Fitting an antibody to a charged face of an IclR regulator

How do you grip a surface crowded with arginines and glutamates? Their charged tips are comfortable in water, so a binder that covers them must offer something in return. That is the problem on this largely helical face of a Streptomyces IclR family transcriptional regulator. Every structure and binding effect we discuss comes from prediction, not from the bench.

Our target, possibly a single domain of the protein: MELSACVRHVCVGDLQPGFAAVFGKALLAALPEDEVRGILRRAGTPAVTSHTIDDPEELVRHLREIARRGYAIDDEENELATRCIGATVYDYRNTPIGGISISSMAFELDEQRVRVLAPLVVGAAREISQALGHR

Our starting antibody Fv: VH: EVQLVESGGGLVQPGGSLRLSCAASGFTFSNYYMHWVRQAPGKGLEWLGEIFTRRGSTDYADSVKGRFTISADTSKNTAYLQMNSLRAEDTAVYYCARSDGYVGYLGMEYWGQGTLVTVSS VL: DIQMTQSPSSLSASVGDRVTITCRASQDIVDFLAWYQQKPGKAPKLLIYSATTLQSGVPSRFSGSGSGTDFTLTISSLQPEDFATYYCQQNYDLVITFGQGTKVEIK

Structure prediction before any mutation:
């Protein structure tokens, strides 16, 4: 189980392969939807594994779910047999400036573990954000 | 002090239209989900939809999709529910409610008093 | 859509009784469940969010438990002001749904 965090380009812990994928989704979920669509038009949605979401409209809907829940899951999307939970960190302007995540093998970070850990990841991101002035 | 005040309810004929307002005060409107929830007489609560203006997102319950539109004017801290093609079964008290838009989804912590919409010929 | 089923639909209880209301989701909703109290003619009031967390200002006799699909609201010692209708609500899915309600009446 790996814990990782990046705030304003200051990173703590090992940045596992799944961190960038889950962190990217958490950050995209914080952006205006039109801006996200612009990013997807320019960059596309390359499939890394068979679990990667590569349909733009499916991804936008998935980002709405992430925004509502407060956390993102990379469920074998970046690397097969891995799972990541990530949440966005905000500053005093309510701008997304970073994120935190937990990564592990999918068999270690199963659905029951996600139920326990996801609220903790969201809570930790909230505490960091509040320390940075987020309201 | 956080306040939500609905207005615009009244009597309308079937097929008619009505626009409800939810005036918000005591908080930065764009940082929260604003929801519309209705309750028919003697019945339970029914979520209708939401808006989060900072992300430009709206979502609707299937029962009202295509007939109802949620919008907002951030300069007035006001959400709107435009109701078209009204039917008798749309008769209800309409509430607006607020939930957190950022870190986790924490329930609808503030509600307005409700405004009654009666659809009858 | 995620269906939320409450049990019982109504119950009668006396002041001081321990009251238990259950809520079942048609699919796993993690802990994305809230409980609301509504008195006649009033807007609903949030009691519990994230299945177990008590909203600020809510008396400690209210508690929530459960995760996944089965959830419980408990009132440890019913008070006169607790006679009301209680709703559960999931916010896991984009389409938010409420349970049908449980009316708690004086015995």
């Amino acid at each position: 189980m790996e814990l990782s965090a990046c705030v304003r380009h200051v990173c703590v812990g090992d940045l596992q392969p799944g961190f960038a994928a889950v962190f990217g989704k958490a950050l995209l979920a914080a952006l205006p939807e039109d801006e996200v669509r612009g990013i997807l038009r320019r960059a596309g949605t390359p499939a890394v594994t068979s679990h990667t979401i590569d349909d733009p409209e499916e991804l936008v809907r998935h980002l709405r779910e992430i925004a509502r829940r407060g956390y993102a899951i990379d469920d074998e999307e970046n690397e097969l047999a891995t799972r990541c939970i990530g949440a966005t960190v905000y500053d005093y302007r309510n701008t997304p400036i970073g994120g935190i995540s937990i990564s592990s093998m999918a068999f270690e970070l199963d659905e029951q573990r996600v139920r326990v850990l996801a609220p903790l990841v969201v809570g930790a991101a909230r505490e960091i954000s509040q320390a940075l002035g987020h309201r | 002090e956080v306040q939500l005040v609905e207005s615009g309810g009244g009597l309308v004929q079937p097929g008619g239209s009505l626009r409800l307002s939810c005036a918000a005060s005591g908080f930065t409107f764009s940082n929260y989900y604003m929801h519309w929830v209705r309750q028919a007489p003697g019945k339970g609560l029914e979520w209708l939809g939401e808006i989060f203006t900072r992300r430009g997102s709206t979502d609707y319950a299937d029962s009202v999709k295509g007939r109802f539109t949620i919008s907002a004017d951030t300069s007035k801290n006001t959400a709107y529910l435009q109701m078209n093609s009204l039917r008798a079964e749309d008769t209800a008290v309409y509430y607006c409610a607020r939930s957190d838009g950022y870190v986790g989804y924490l329930g609808m912590e503030y509600w307005g008093q409700g405004t009654l919409v009666t659809v009858s010929s | 859509d995620i269906q939320m089923t409450q049990s019982p639909s109504s119950l009668s209880a006396s002041v001081g009784d321990r009251v238990t209301i259950t809520c079942r989701a048609s699919q796993d909703i993690v802990d994305f469940l809230a409980w609301y109290q509504q008195k006649p003619g009033k807007a609903p009031k949030l009691l519990i969010y994230s299945a177990t967390t008590l909203q600020s200002g809510v008396p400690s006799r209210f508690s929530g438990s459960g995760s996944g699909t089965d959830f419980t609201l408990t009132i440890s010692s019913l008070q006169p002001e607790d006679f009301a209708t209680y709703y559960c609500q999931q916010n896991y899915d984009l389409v938010i749904t409420f349970g049908q309600g449980t009316k708690v009446e004086i015995k």

Numbering runs sequentially along each chain. H: and L: mark the binder's heavy and light chains, and unprefixed residues are the target's. We compare each step with the parent, the best design so far.

We begin with H:Tyr102Trp + H:Tyr105Thr, a probable improvement. Both sit in CDR-H3. H:Tyr102 rests on Tyr90 and His134, and tryptophan keeps those while reaching Ala125, Arg126 and Ser129. H:Tyr105 only grazes Arg68 and Arg69, whereas threonine settles against them. A broader ring beside a smaller neighbour seems to fit more closely, though we cannot divide the credit. This becomes the parent.

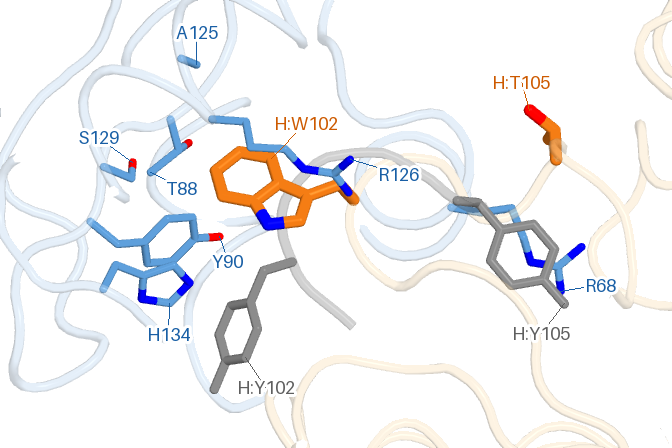
H:Tyr102Trp + H:Tyr105Thr near Arg68, Tyr90, Ala125, Arg126 and His134, with old side chains gray, new ones orange and target residues blue. Here and below, any dashes link polar atoms that lie close in one sampled model; the text goes by what most predictions agree on, which may be fewer bonds.

With H:Glu109Asp + L:Tyr92Asp, predicted binding goes down. Neither position, in CDR-H3 and CDR-L3 respectively, holds a steady contact before or after. L:Asp93 loses its salt bridge to Arg61, but the contacts explain little. The parent stays.

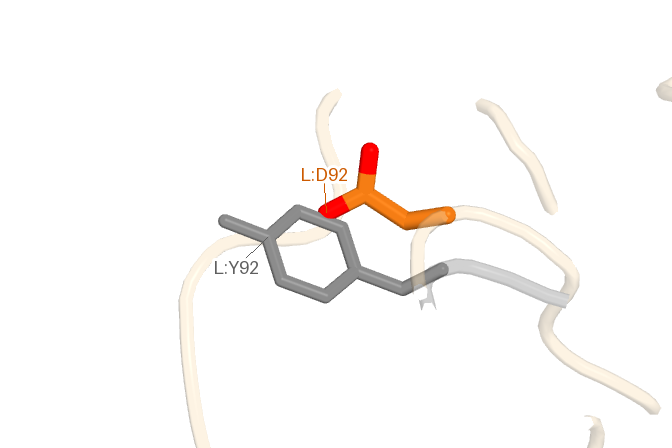
L:Tyr92Asp, with no target residue near enough to draw.

According to the prediction, H:Gly104Ala + L:Val95Pro makes the binder far worse at holding the target, leaving no reliable pose. In the parent, H:Gly104 hydrogen-bonds to Arg68 backbone to backbone, while L:Val95 has no steady contact. Both replacements restrict backbone freedom, so either might distort its loop.

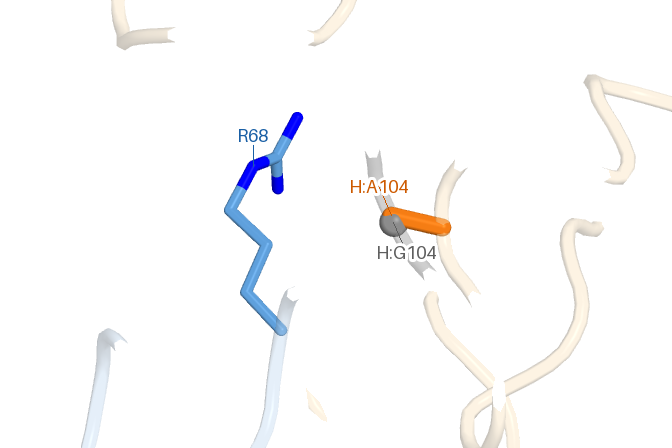
H:Gly104Ala beside Arg68.

Here H:Arg54Leu + H:Ser57Arg sharply lowers predicted binding, and the complex cannot be placed with confidence. In CDR-H2, H:Arg54 brushes Pro32, Tyr90 and His134, and H:Ser57 lies against Glu33. An arginine could pair with that glutamate, but it may be too bulky here, or repelled by nearby Arg64.

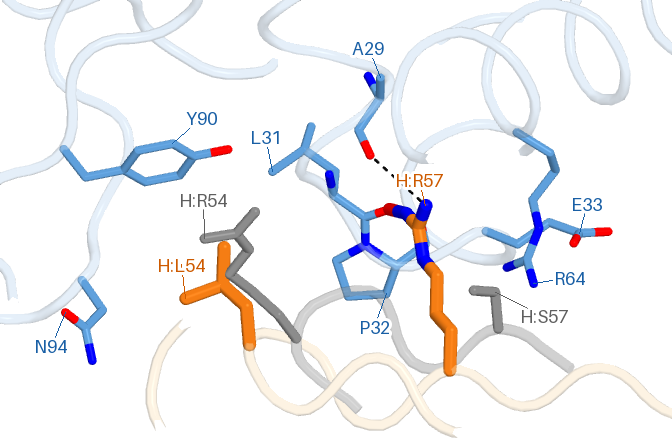
H:Arg54Leu + H:Ser57Arg near Pro32, Glu33, Arg64 and Tyr90.

Within CDR-H3, H:Gly101Asn + H:Thr105Ile is predicted to disfavor binding. Like the glycine, asparagine only skims Ala67, now along with His134. Isoleucine abandons threonine's partners, Arg68 and Arg69, for Val122, and H:Arg55 loses contacts with Ala29 and Leu31. The greasier side chain may draw the loop away from a better seat.

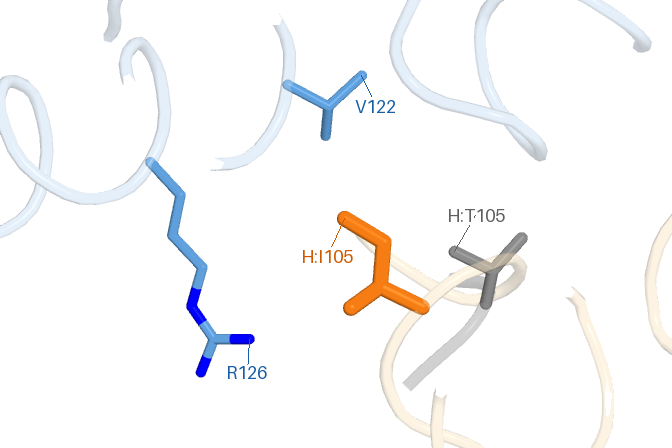
H:Thr105Ile near Val122 and Arg126, with the old binder laid onto the new pose.

Next comes H:Tyr33Phe + H:Val103Met, a probable improvement. In CDR-H1, phenylalanine still leans on Arg68, though without tyrosine's hydrogen bond to its backbone. Valine touches Val122, and the longer methionine covers Pro119 too, while H:Trp102 also gains Val122. Fuller burial of this nonpolar patch plausibly outweighs the lost hydrogen bond and a lost bridge from L:Asp93 to Arg61. We carry both forward in the new parent.

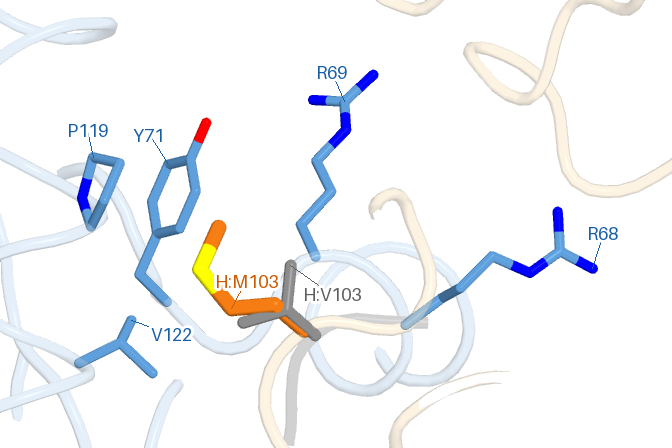
H:Val103Met among Arg68, Arg69, Tyr71, Pro119 and Val122.

With H:Phe33Thr + H:Asp59Glu, computed binding falls steeply. The ring on Arg68 is gone, as are the salt bridges from H:Asp59 in CDR-H2 to Arg61 and Arg64. Neither newcomer finds a steady partner. Glutamate keeps the charge, so reach may matter, unless losing the ring is what unseats it.

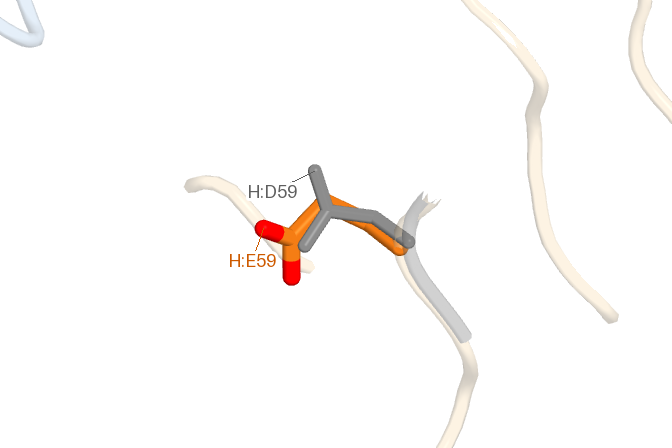
H:Asp59Glu, with the old binder laid onto the new pose and no target residue close enough to show.

The prediction has H:Arg55Phe + L:Ile96Asp holding the target far less well, with no trustworthy pose. H:Arg55 hydrogen-bonds to the backbone of Leu28, Ala29 and Leu31 and pairs with Glu33. This resembles the capping of a helix end, which phenylalanine cannot supply. Aspartate, meanwhile, puts a charge where L:Ile96 offers Arg68 a nonpolar surface.

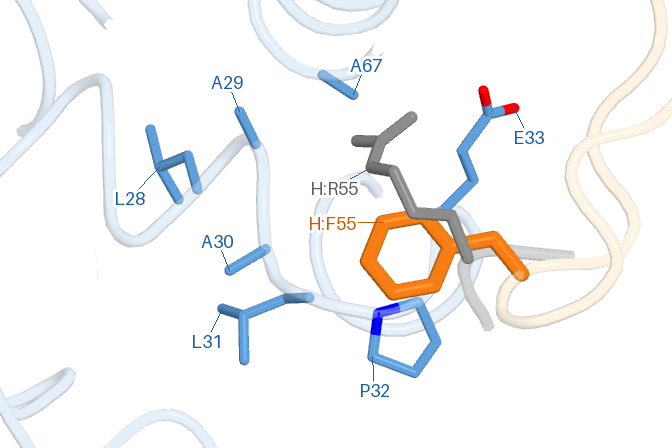
H:Arg55Phe near Leu28, Ala29, Leu31 and Glu33, with the variant laid onto the earlier design's pose.

Here H:Arg54Asn + H:Met103Val greatly lowers modelled binding. In this parent H:Arg54 lies on Tyr90, which asparagine hardly reaches. Valine keeps Val122 but gives up Pro119. New contacts with Ala67 and Asn94 appear elsewhere, but apparently cannot make up for the two shorter side chains.

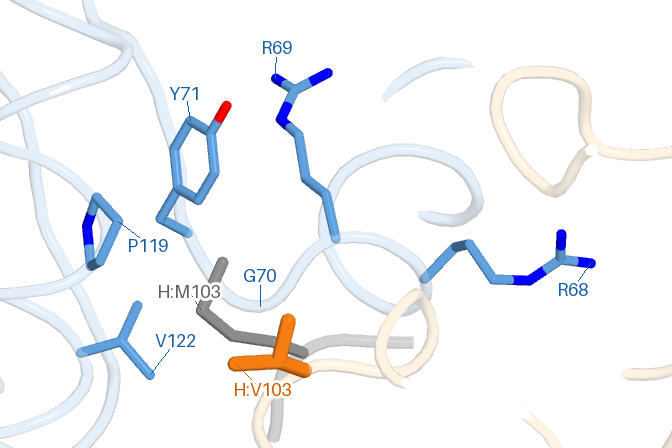
H:Met103Val near Tyr71, Pro119 and Val122.

In the heavy-chain loops, H:Phe33Trp + H:Asp100Gln strongly disfavors predicted binding, and no dependable pose emerges. Tryptophan may crowd the space phenylalanine fills beside Arg68. Neutral glutamine cannot reproduce the salt bridge from H:Asp100 to Arg126. Either could be responsible.

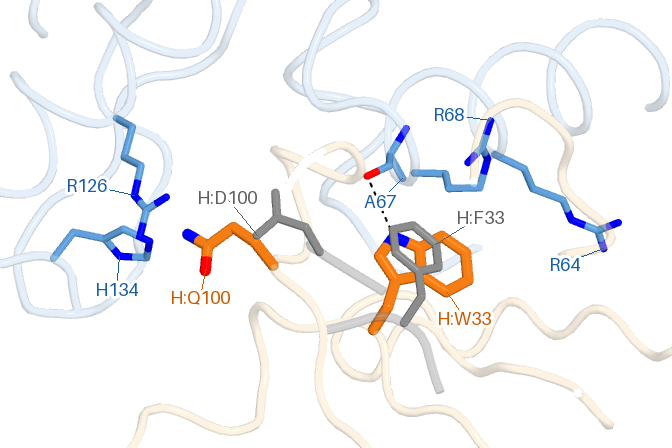
H:Phe33Trp + H:Asp100Gln near Arg64, Ala67, Arg68, Arg126 and His134.

H:Trp102Ile + L:Ile96Leu is a probable impairment. Leucine still meets Arg68, but of tryptophan's broad footprint, isoleucine keeps only Tyr90 and His134. The pose shifts, H:Met103 moves onto Tyr90 and Ala125, and H:Phe33 leaves Arg68. Methionine seems to fill some of the vacated space, at a cost elsewhere.

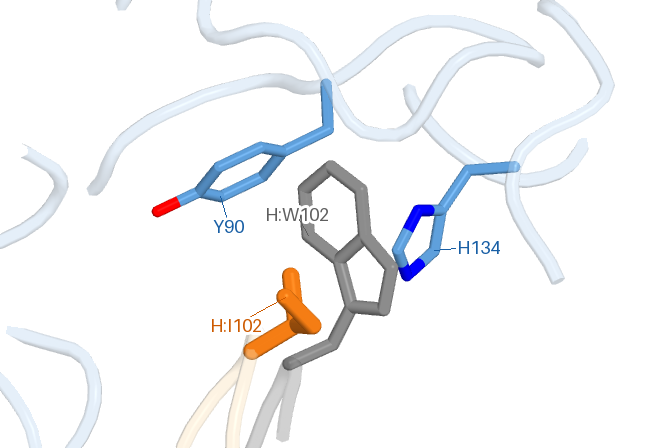
H:Trp102Ile beside Tyr90 and His134, with the old binder laid onto the new pose.

With H:Phe33Tyr + H:Met103Thr, expected binding is far down. Tyrosine regains its hydrogen bond to the Arg68 backbone, but threonine loses Pro119 and scarcely meets Val122. Since an earlier parent carries H:Tyr33, suspicion falls on the short, polar threonine facing a nonpolar patch.

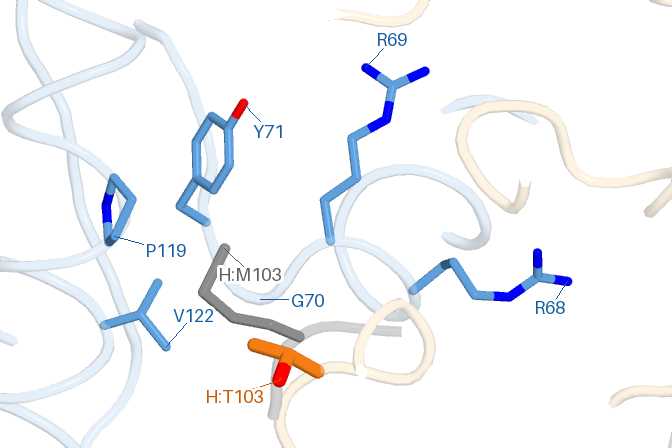
H:Met103Thr near Arg68, Arg69, Pro119 and Val122.

By the prediction, H:Gly104Arg + L:Val30Asn leaves the binder much worse at holding the target. In CDR-L1, asparagine keeps valine's contact with Arg115 and adds a hydrogen bond. The new arginine preserves glycine's backbone bond but presses a positive charge against Arg68, which loses its salt bridge to H:Glu50. Repulsion and crowding are the likely reasons.

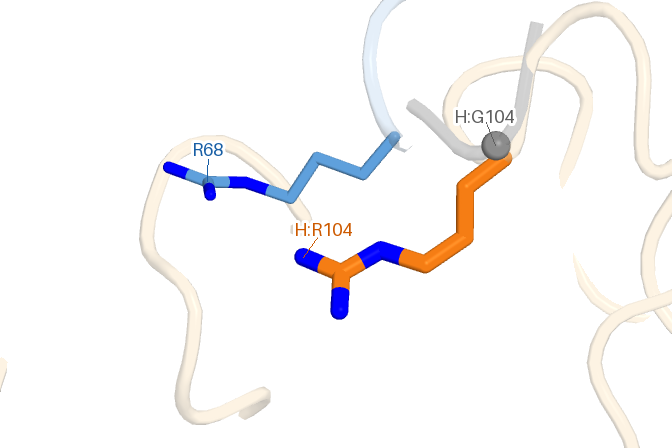
H:Gly104Arg against Arg68.

Here H:Arg55Leu + L:Leu94Pro lowers computed binding drastically, and the pose becomes uncertain. Leucine cannot supply arginine's side-chain hydrogen bonds or its bridge to Glu33. L:Leu94 lies across Arg61, Arg64 and Glu65 and makes a backbone hydrogen bond to Arg68. Proline, rigid and lacking an amide hydrogen, could disturb both roles.

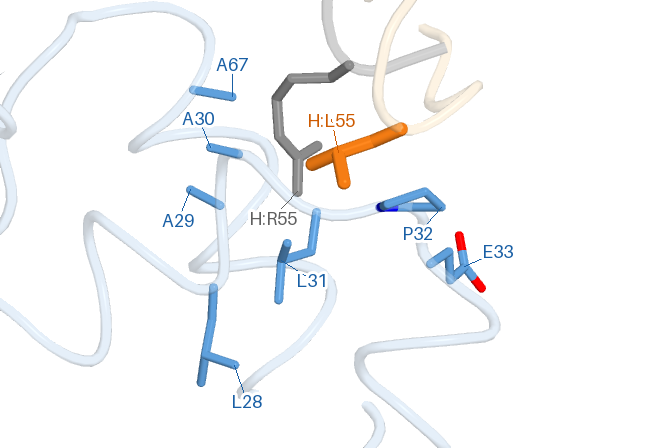
H:Arg55Leu near Leu28, Ala29, Leu31 and Glu33.

At the interface, H:Arg54Gln + L:Ile96Ala is expected to disfavor binding heavily. Glutamine leaves arginine's place on Tyr90 and only brushes His134, while alanine loses isoleucine's contact with Arg68. L:Asp93 regains its bridge to Arg61, but that apparently does not repay the lost packing.

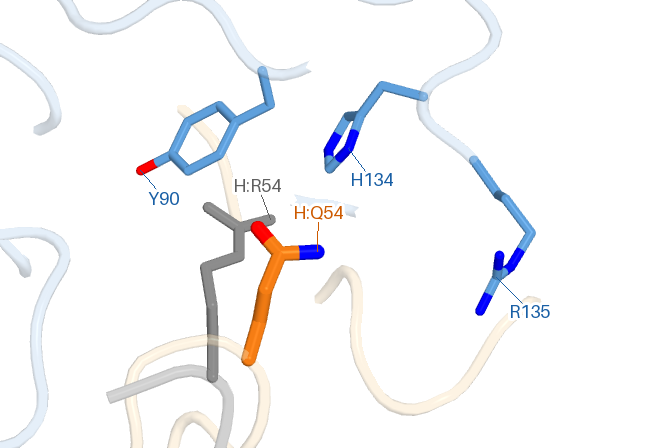
H:Arg54Gln near Tyr90, His134 and Arg135.

H:Trp102Tyr + L:Ile96Leu is a probable impairment, and a large one. Tyrosine touches Tyr90, Arg126 and His134 and adds hydrogen bonds, but gives up Val122, Ala125 and Ser129. Leucine now only grazes Arg68. With this same leucine, H:Ile102 costs less, so an aromatic ring alone does not seem sufficient.

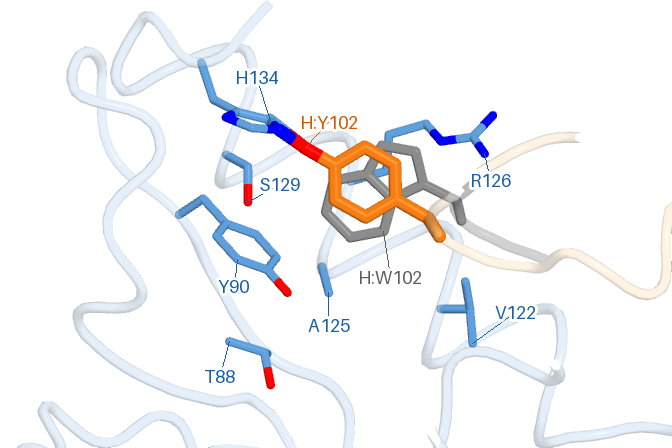
H:Trp102Tyr among Tyr90, Val122, Ala125, Arg126, Ser129 and His134.

The best design therefore carries H:Tyr33Phe + H:Tyr102Trp + H:Val103Met + H:Tyr105Thr. It is predicted to bind far better than the start, with moderate confidence in its interface.

Its sequence: VH: EVQLVESGGGLVQPGGSLRLSCAASGFTFSNYFMHWVRQAPGKGLEWLGEIFTRRGSTDYADSVKGRFTISADTSKNTAYLQMNSLRAEDTAVYYCARSDGWMGTLGMEYWGQGTLVTVSS VL: DIQMTQSPSSLSASVGDRVTITCRASQDIVDFLAWYQQKPGKAPKLLIYSATTLQSGVPSRFSGSGSGTDFTLTISSLQPEDFATYYCQQNYDLVITFGQGTKVEIK

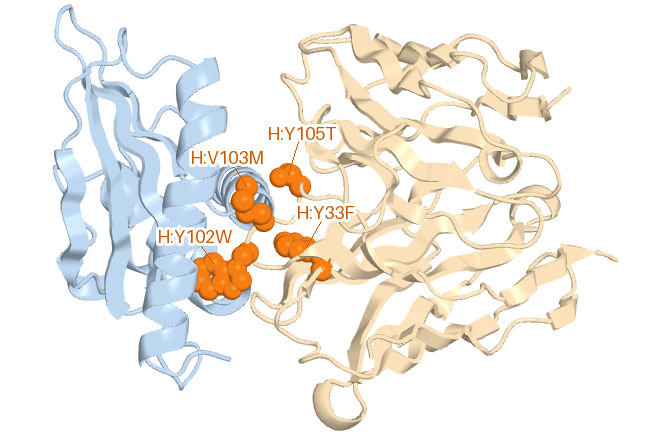
The final complex, with the target pale blue, the binder pale orange and side chains that differ from the start as orange spheres.

So what does this target want? Our replacements come in pairs, so each lesson is an inference. The predictions favor broad nonpolar cover, with H:Trp102 stretching from Tyr90 to Ser129 and H:Met103 over Pro119 and Val122. Around Arg68 they favor a modest ring at H:33, isoleucine at L:96, glycine at H:104, a compact threonine at H:105 and the negative charge of H:Glu50.

They also favor keeping H:Arg54 on Tyr90, H:Arg55 at the helix end, L:Leu94 across Arg61, Arg64 and Glu65, and aspartates at H:59 and H:100 facing arginines. They argue against shortening the packing side chains, putting proline into CDR-L3, bringing positive charge up to Arg68, and trading close packing for an extra hydrogen bond.